Fitting an antibody to the charged face of a helical bundle

The surface of a helix offers an antibody an awkward chemical problem. Acidic, basic and greasy side chains can lie within a turn of one another, and any polar group that gets covered must give up its water. Our target, a four-helix bundle protein from Clostridia, presented just such a mixed surface, and the binder was an antibody Fv.

The target sequence: MKPSPLRDKSASFAKSIILATRAMRENHIESALTNQLLRCGTSVGANIHEAQFAQGGRDFVAKLDISLKECNECEYWLNLLKETDSIAESDYKDLMNQCTELRRMLLSSINTMKSKDSQ

The starting binder: VH: QVQLKESGPGLVAPSQSLSITCTVSGFSLTDYFVHWVRQPPGKGLEWLGVISASGSPFYNSALMSRLSINRDNSKSQVFLKLNSLQTDDTAIYYCARESEPQLAGLAYWGQGTLVTVSA VL: DIQMTQSPASLSASVGETVTITCRASENIYNELAWYQHKQGKSPQLLVYNANNLAEGVPSRFSGSGSGTQFSLKINSLQPEDFGSYYCQHLGSGESTFGGGTKLEIK

Here is the predicted structure of the unmutated complex.
């Protein structure tokens, strides 16, 4: 099986998101809020997974762009949940670190593909 | 109190390998990204690489064939290794920690260690 | 990889003047840019994170601005301690890049 750090790390992120949102719901945090984080957090990996089946470089970049936008949305929700004391500090730090790593990896992959297209 | 301190060999011969240790205190390596930066004499700052909170290294593409970054979390140490040294690898070497997760900035720096590559 | 073009390379100014240093990124880097002061014999010091946020303990005469590909550091009413070198840095694409630096000297 071919190594895929983006796939492996986004799967770990999705798992961490699922566990953290379950913990928030057990602490009576509104499901409307926890569902927002759950959706964007798991969509990062879903779009990276779809990129493996892309039909060419532009389709590949388009799928990674979607994952990147989902990372940015995750950051928004994570900060809001921290500011309202809705997420444990350790979960916030862990999820934000994972999100940051994925966002930077996605940006690197996208910029590499765009650089090839412009030259 | 967040502190980083570099320890290196001082003088190294060309073609050999450089090993520098960054010892940290006041934070866990599993919570923050740690970067390596150098400054050759009379030149600007050059980014070498980073190790993420998850332990994944990323490198300056111009140096990646010679460079490795590892860590030992139990010793609070990050290691830089640079192989096949040339005289233009002479520089002050720094380790630095990112601020908080997601924030783009190296808020904490070691004092730096001078490495001279000379026959 | 992303190129960071910093200008000017050197700058002479008097105490009390206002100066502006610029950085241009070869690709969109959003707000993932930091500014540093580096004095000879010292470690670099973070001035600005995420393009326009002042780091802890940095005087308010410093300010950062810009997004995307164009960024500026402005120093109002220069003080004697402000002379030294300044660098921009892009973080956030897996690989990071420093600008070439600006040496700010007293006139």
């Amino acid at each position: 099986m071919k190594p895929s750090p983006l796939r492996d790390k986004s799967a770990s992120f999705a798992k961490s998101i699922i566990l953290a949102t379950r913990a928030m719901r057990e602490n009576h945090i509104e499901s409307a809020l926890t569902n927002q984080l759950l959706r964007c957090g798991t969509s990062v990996g879903a779009n990276i997974h779809e990129a493996q089946f892309a039909q060419g470089g532009r389709d590949f970049v388009a799928k990674l762009d979607i994952s990147l936008k989902e990372c940015n949305e995750c950051e928004y929700w994570l900060n809001l949940l921290k500011e309202t004391d809705s997420i444990a500090e350790s979960d916030y730090k862990d999820l934000m670190n994972q999100c940051t790593e994925l966002r930077r990896m996605l940006l690197s992959s996208i910029n590499t593909m765009k650089s090839k297209d412009s030259q | 109190q967040v502190q980083l301190k570099e320890s290196g060999p001082g003088l190294v011969a060309p073609s050999q390998s450089l090993s520098i240790t960054c010892t940290v205190s006041g934070f866990s390596l599993t919570d923050y990204f740690v970067h390596w930066v150098r400054q050759p004499p009379g030149k600007g700052l050059e980014w070498l690489g980073v190790i993420s909170a998850s332990g994944s290294p990323f490198y300056n593409s111009a140096l990646m064939s010679r460079l490795s970054i590892n860590r030992d979390n139990s010793k609070s140490q990050v290691f830089l290794k640079l192989n096949s040294l040339q005289t233009d690898d002479t520089a002050i070497y720094y380790c630095a920690r990112e601020s908080e997760p997601q924030l783009a900035g190296l808020a904490y720096w070691g004092q730096g260690t001078l490495v001279t590559v000379s026959a | 990889d992303i190129q960071m073009t910093q200008s000017p390379a050197s700058l002479s100014a008097s105490v009390g003047e206002t100066v502006t240093i610029t950085c241009r990124a070869s690709e969109n880097i959003y707000n993932e840019l930091a500014w540093y002061q580096h004095k000879q014999g010292k470690s670099p010091q973070l001035l600005v994170y995420n393009a326009n946020n002042l780091a802890e303990g940095v005087p308010s005469r410093f300010s950062g601005s810009g997004s995307g590909t164009q960024f500026s550091l402005k120093i109002n009413s220069l003080q004697p301690e402000d002379f030294g070198s300044y660098y921009c840095q892009h973080l956030g694409s897996g690989e990071s890049t420093f600008g070439g630096g600006t040496k700010l000297e007293i006139k």

The structures and binding effects I describe, however plausible, were all computed rather than measured. Binder residues carry HC for heavy chain or LC for light chain, and residues without a chain label belong to the target. Numbering runs sequentially along each chain, without a standard antibody scheme.

At the start, the first two HC loops lay against Lys93, Asn97 and Glu101, with HC Ser54 and HC Ser56 also reaching Lys9. HC Glu98 paired with Arg104, LC Glu32 paired with Arg103, and the third LC loop met Leu107 and Ser108. From there a script made swaps, each step building on the running best and being compared with it.

When LC Gly92→Phe was applied, predicted binding went up. The glycine, in the third LC loop, had only grazed Arg103, Arg104 and Leu107. The new ring settled against Leu107, and backbone hydrogen bonds appeared from LC Leu91 to Arg104 and from LC Gly94 to Ser108. Covering an exposed leucine with a nonpolar ring, and perhaps steadying the loop, plausibly explained the gain. This became the running best.

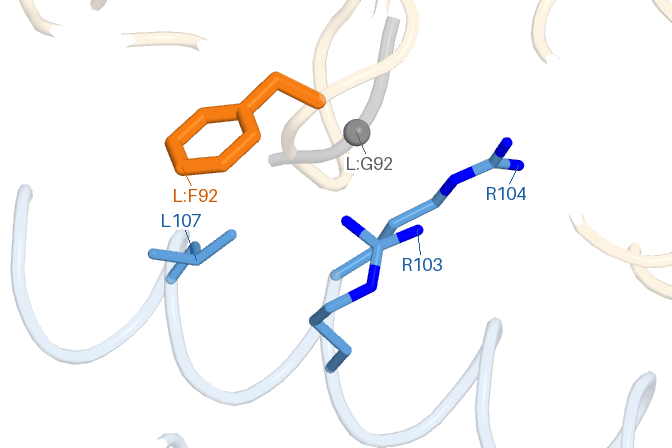
LC Gly92→Phe beside Arg103, Arg104 and Leu107, with the old side chain gray, the new one orange and target residues blue, as in all the close-ups. The close-ups each come from a single predicted structure, whose polar contacts are dashed; the text counts only contacts that most of the models share.

Next door, the computed effect of LC Leu91→Gly was a sharp reduction in target engagement. The leucine had hydrogen bonded to Arg104 through its backbone, whereas glycine hardly met that residue. Since glycine has the same backbone groups, I suspected that the missing side chain had been supporting the loop. The leucine stayed.

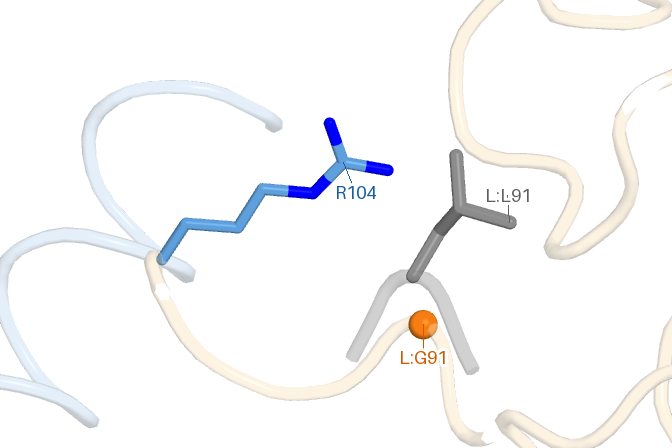
LC Leu91→Gly, shown with Arg104.

The LC Leu91→Lys variant's predicted engagement faded badly. Lysine only brushed Thr100 and Arg104, and the backbone bonds from this position to Arg104 and from LC Gly94 to Ser108 disappeared. HC Phe33 and HC Phe58 picked up packing on Thr100 and Arg104, respectively, without rescuing it. A positive charge near an arginine was probably a poor substitute for a hydrocarbon, and the swap was dropped.

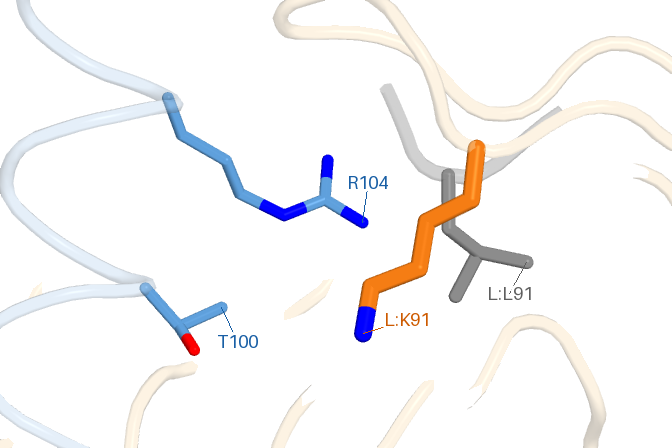
LC Leu91→Lys, shown with Thr100 and Arg104.

With LC Phe92→Tyr in place, modelled binding stayed about level. Tyrosine kept the packing on Leu107 and showed a backbone hydrogen bond to Arg103, while HC Glu100 formed a salt bridge with Lys93. The ring common to both residues seemed to be what mattered, and phenylalanine was retained.

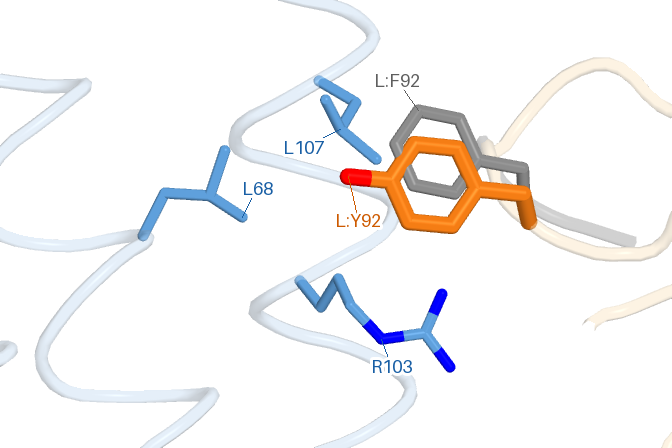
LC Phe92→Tyr, shown with Leu68, Arg103 and Leu107.

I'd call LC Leu91→Ile neutral for predicted binding. Like glycine, isoleucine lost the backbone bond to Arg104 and made only slight contact there, yet this time there was little cost. So that bond could hardly explain the earlier losses, and a branched, nonpolar side chain looked like the real requirement. The running best kept leucine.

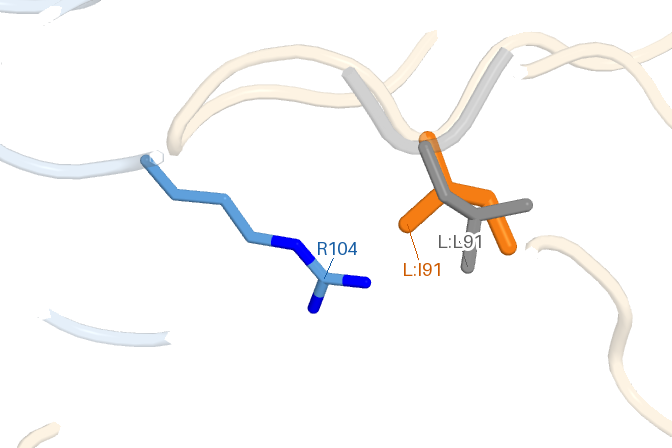
LC Leu91→Ile, shown with Arg104.

In the LC Leu91→Asp variant, the computed bond with the target was weaker than in the running best. Aspartate traded the backbone hydrogen bond for a salt bridge with Arg104, but HC Glu98 lost its own bridge to that arginine. LC Gly94 also lost its backbone bonds to Arg104 and Ser108, despite new HC packing on Thr100 and Arg104. Apparently the acid had just displaced an existing partner while giving up leucine's nonpolar bulk. It was set aside.

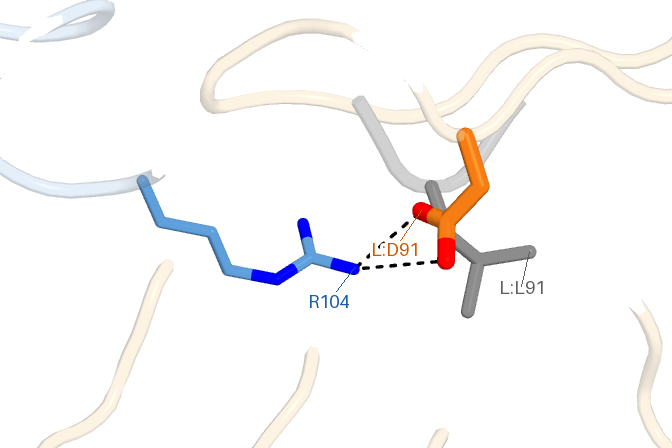
LC Leu91→Asp, shown with Arg104.

When LC Tyr30→Arg was applied in the first LC loop, predicted binding went up. Tyrosine had made no lasting contact. Arginine hydrogen bonded to Asn72 and formed a salt bridge with Glu75, although it also came near the like charge of Arg103. Elsewhere, HC Gln102 gained a hydrogen bond to Glu75 and HC Glu100 paired with Lys93, while HC Pro101 left Asn97 and LC Gly94 lost its backbone bond to Arg104. A positive charge near Glu75 seemed to outweigh the repulsion, and this became the running best.

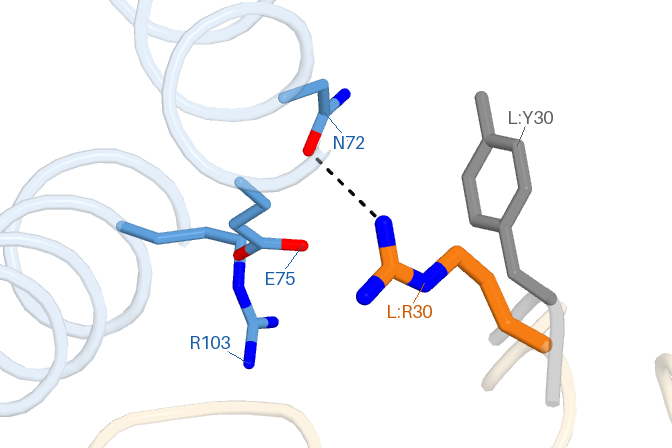
LC Tyr30→Arg, shown with Asn72, Glu75 and Arg103.

The step to LC Ser93→Ala left computed engagement comparable to the running best. By then this serine was only skimming Arg104, Leu107 and Ser108, and alanine likewise skimmed Arg104 and Leu107. The hydroxyl appeared to be contributing little, but with nothing gained, serine remained.

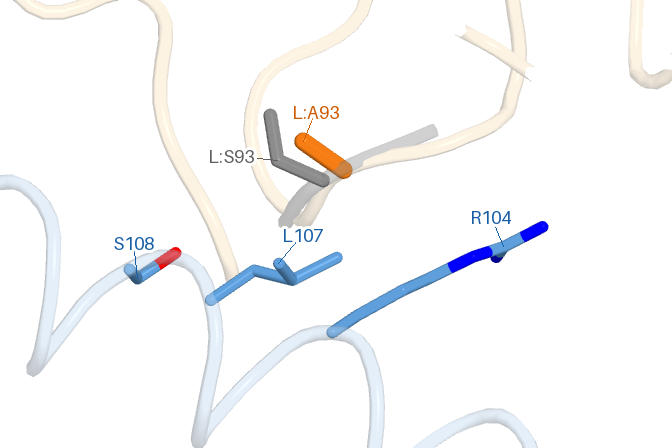
LC Ser93→Ala, shown with Arg104, Leu107 and Ser108.

Over in the second HC loop, the HC Ser52→Ile variant's predicted engagement faded steeply. Serine had nestled against Glu101 and hydrogen bonded to it. Isoleucine leaned on Met105 instead, and the binder shifted. HC Asp31 and HC Phe33 lost their contacts with Asn97, and HC Tyr32 lost its bond to Lys93; fresh packing by HC Phe58 and HC Pro101 did not compensate. A bulky group with no hydrogen bond donor probably could not fit against the carboxylate. Serine stayed.

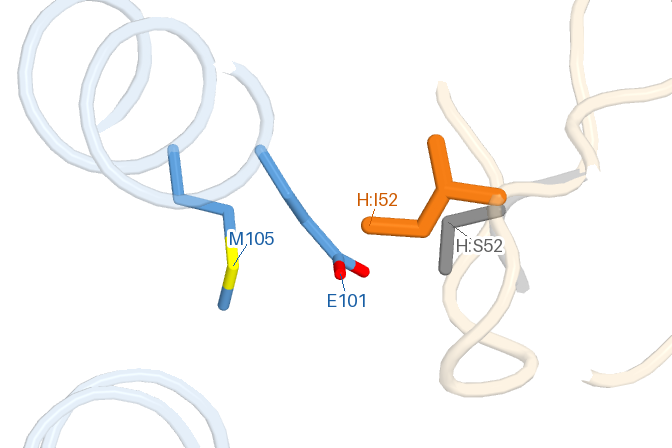
HC Ser52→Ile, shown with Glu101 and Met105, with the old binder superimposed on the new pose.

With HC Phe33→Gly in place, modelled binding fell a long way. This ring, in the first HC loop, had lain across Asn97 and Glu101, and glycine held on to nothing. HC Ser52 and HC Ala53 lost their packing on Glu101 and Asn97, and the bridge from HC Glu100 to Lys93 broke. The ring seemed to seat its neighbours as well as itself, and it was kept.

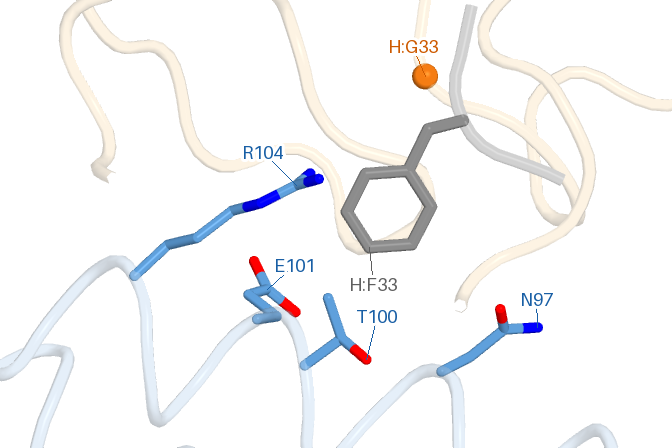
HC Phe33→Gly, shown with Asn97, Thr100, Glu101 and Arg104.

I'd call HC Phe33→Leu a heavy loser for predicted binding. Leucine gave up the packing on Asn97 and Glu101 and merely grazed Arg104. HC Phe58 came off Glu101, though HC Pro101 gained contact with Lys93. Being nonpolar was apparently not enough here without the ring's broad, flat face. This swap was discarded too.

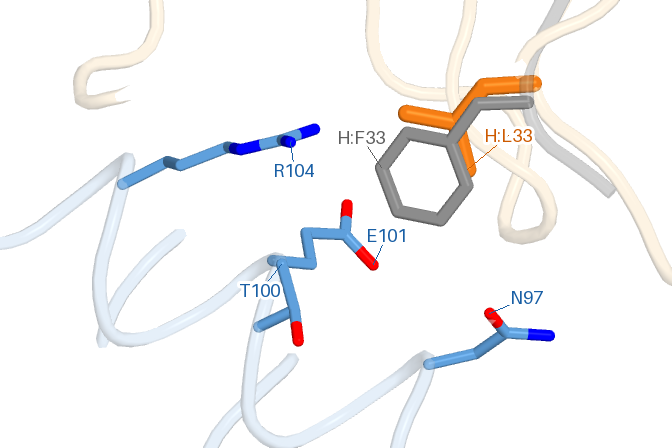
HC Phe33→Leu, shown with Asn97, Thr100, Glu101 and Arg104.

In the variant combining HC Phe33→Tyr and HC Gln102→Tyr, the computed bond with the target was weaker than in the running best. HC Tyr33 made only glancing contact with Glu101 and Arg104. In the third HC loop, glutamine had hydrogen bonded to Glu75 and Asn79 and rested on Glu75 and Met96. Its replacement lay against Tyr92, Lys93, Met96 and Asn97, with a backbone bond to Asn97. The binder moved, and HC Asp31 and HC Tyr32 lost their hydrogen bonds. Either swap might have been responsible, and neither was carried forward.

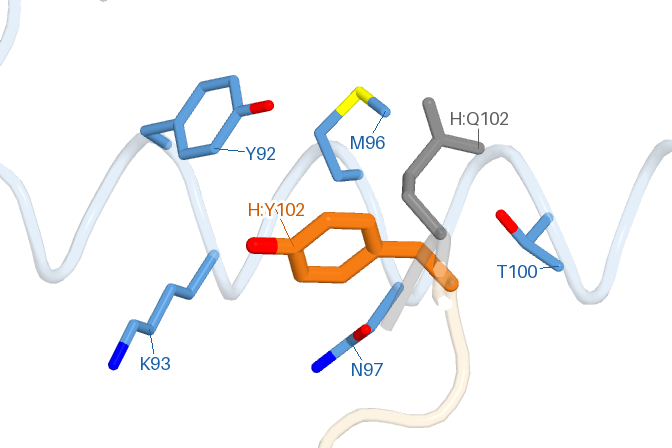
HC Gln102→Tyr, shown with Tyr92, Lys93, Met96, Asn97 and Thr100, with the old binder superimposed on the new pose.

When LC Arg30→Lys was applied, predicted binding stayed essentially flat. Lysine gave up arginine's bonds to Asn72 and Glu75, only just reaching Asn72, and LC Phe92 lost a backbone bond to Arg103. The contacts did not explain this tolerance. Perhaps the earlier gain had come from a nearby positive charge, or from removing tyrosine, more than from a precise salt bridge. Arginine was retained.

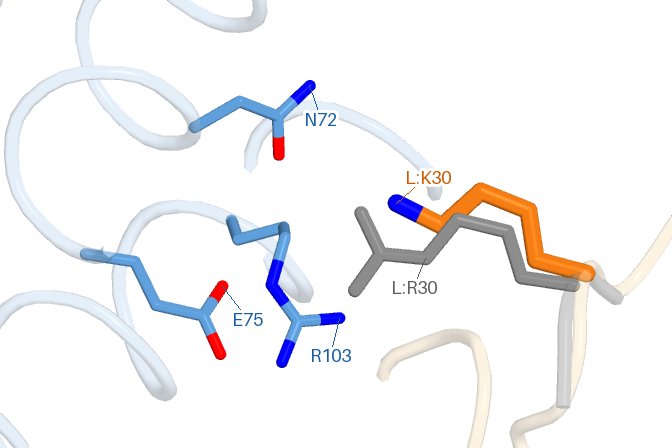
LC Arg30→Lys, shown with Asn72, Glu75 and Arg103.

The step to HC Phe58→Trp also left computed engagement comparable. Phenylalanine, in the second HC loop, had covered Glu101 and Met105, and tryptophan kept only Met105. HC Pro101 regained Asn97, while the HC Glu100 salt bridge and the LC Phe92 backbone bond were lost. Either ring seemed adequate beside the methionine, so the running best was unchanged.

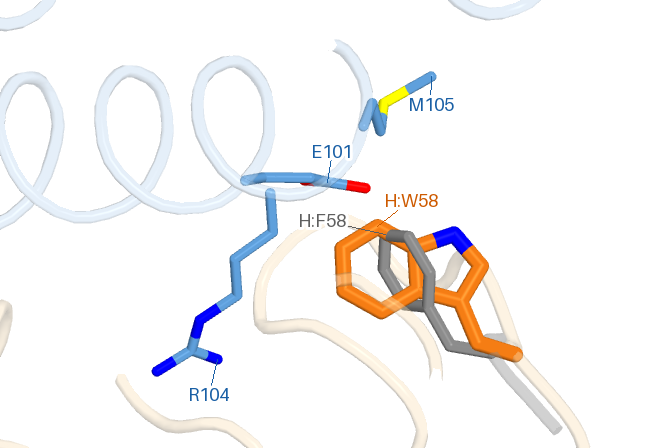
HC Phe58→Trp, shown with Glu101, Arg104 and Met105.

With HC Ser54→Arg and LC Glu32→Asp made together, predicted engagement intensified. The serine had hydrogen bonded to Lys9 and Glu101. Arginine held Lys9 through its backbone and reached further, bonding to Ser12, pairing with Asp94 and lying along Gln98. In the first LC loop, the shorter aspartate preserved the salt bridge with Arg103. HC Ser56 now packed against Glu101 as HC Phe58 left it, and HC Pro101 met Lys93. The arginine's new partners offered a tempting explanation, but neither swap was tested alone. Both entered the running best.

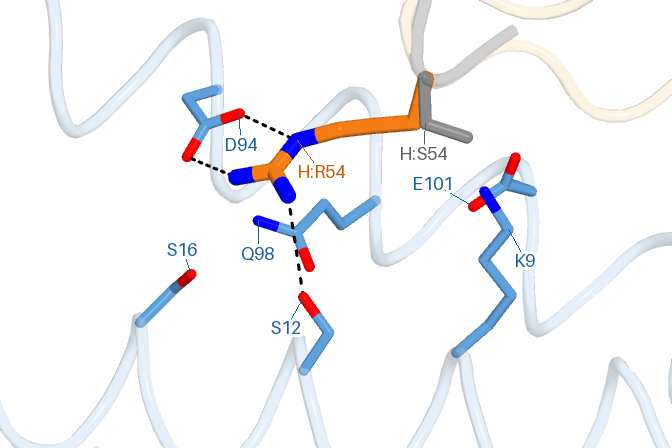
HC Ser54→Arg, shown with Lys9, Ser12, Ser16, Asp94, Gln98 and Glu101.

With HC Phe33→Arg in place, modelled binding fell drastically. Phenylalanine had been lying over Asn97, Thr100 and Glu101, whereas the variant could not be placed reliably on the target, so its contacts were unknown. Even with Glu101 nearby, a flexible cation presumably could not replace the flat ring. Phenylalanine stayed.

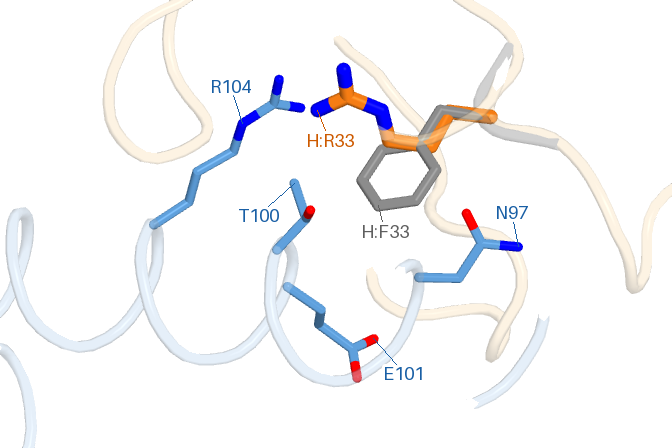
HC Phe33→Arg, shown with Asn97, Thr100, Glu101 and Arg104, with the variant superimposed on the earlier design's pose.

The best design overall therefore carried LC Gly92→Phe, LC Tyr30→Arg, LC Glu32→Asp and HC Ser54→Arg. It was predicted to bind far better than the starting antibody, with a confidently modelled interface.

Its sequence: VH: QVQLKESGPGLVAPSQSLSITCTVSGFSLTDYFVHWVRQPPGKGLEWLGVISARGSPFYNSALMSRLSINRDNSKSQVFLKLNSLQTDDTAIYYCARESEPQLAGLAYWGQGTLVTVSA VL: DIQMTQSPASLSASVGETVTITCRASENIRNDLAWYQHKQGKSPQLLVYNANNLAEGVPSRFSGSGSGTQFSLKINSLQPEDFGSYYCQHLFSGESTFGGGTKLEIK

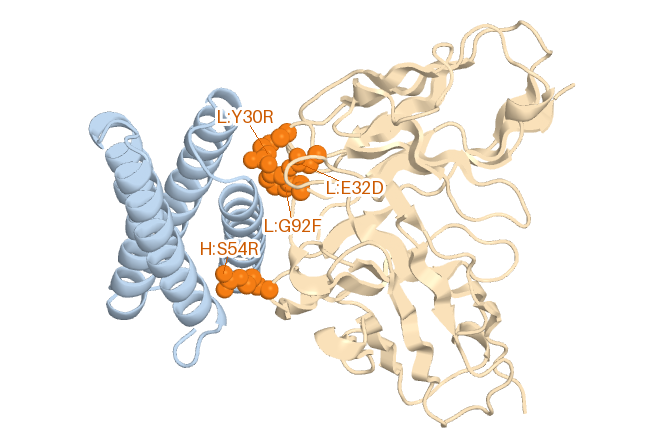
The final complex, with the target pale blue, the binder pale orange and the side chains that differ from the start as orange spheres.

So what did this target want? At the centre, the predictions favored HC Phe33 spread over Asn97, Thr100 and Glu101, with the small, polar HC Ser52 bonded to Glu101. They favored a branched hydrocarbon at LC 91, an aromatic ring at LC 92 against Leu107, and they accepted either ring tried at HC 58 against Met105. Around those, they favored arginine or lysine at LC 30 near Glu75, and the best design kept acids facing Lys93, Arg103 and Arg104. HC Arg54 reaching Asp94 was supported only together with LC Asp32. What they advised against was replacing HC Phe33, putting greasy bulk at HC 52, or putting glycine or a charge at LC 91, even a charge that made a salt bridge of its own.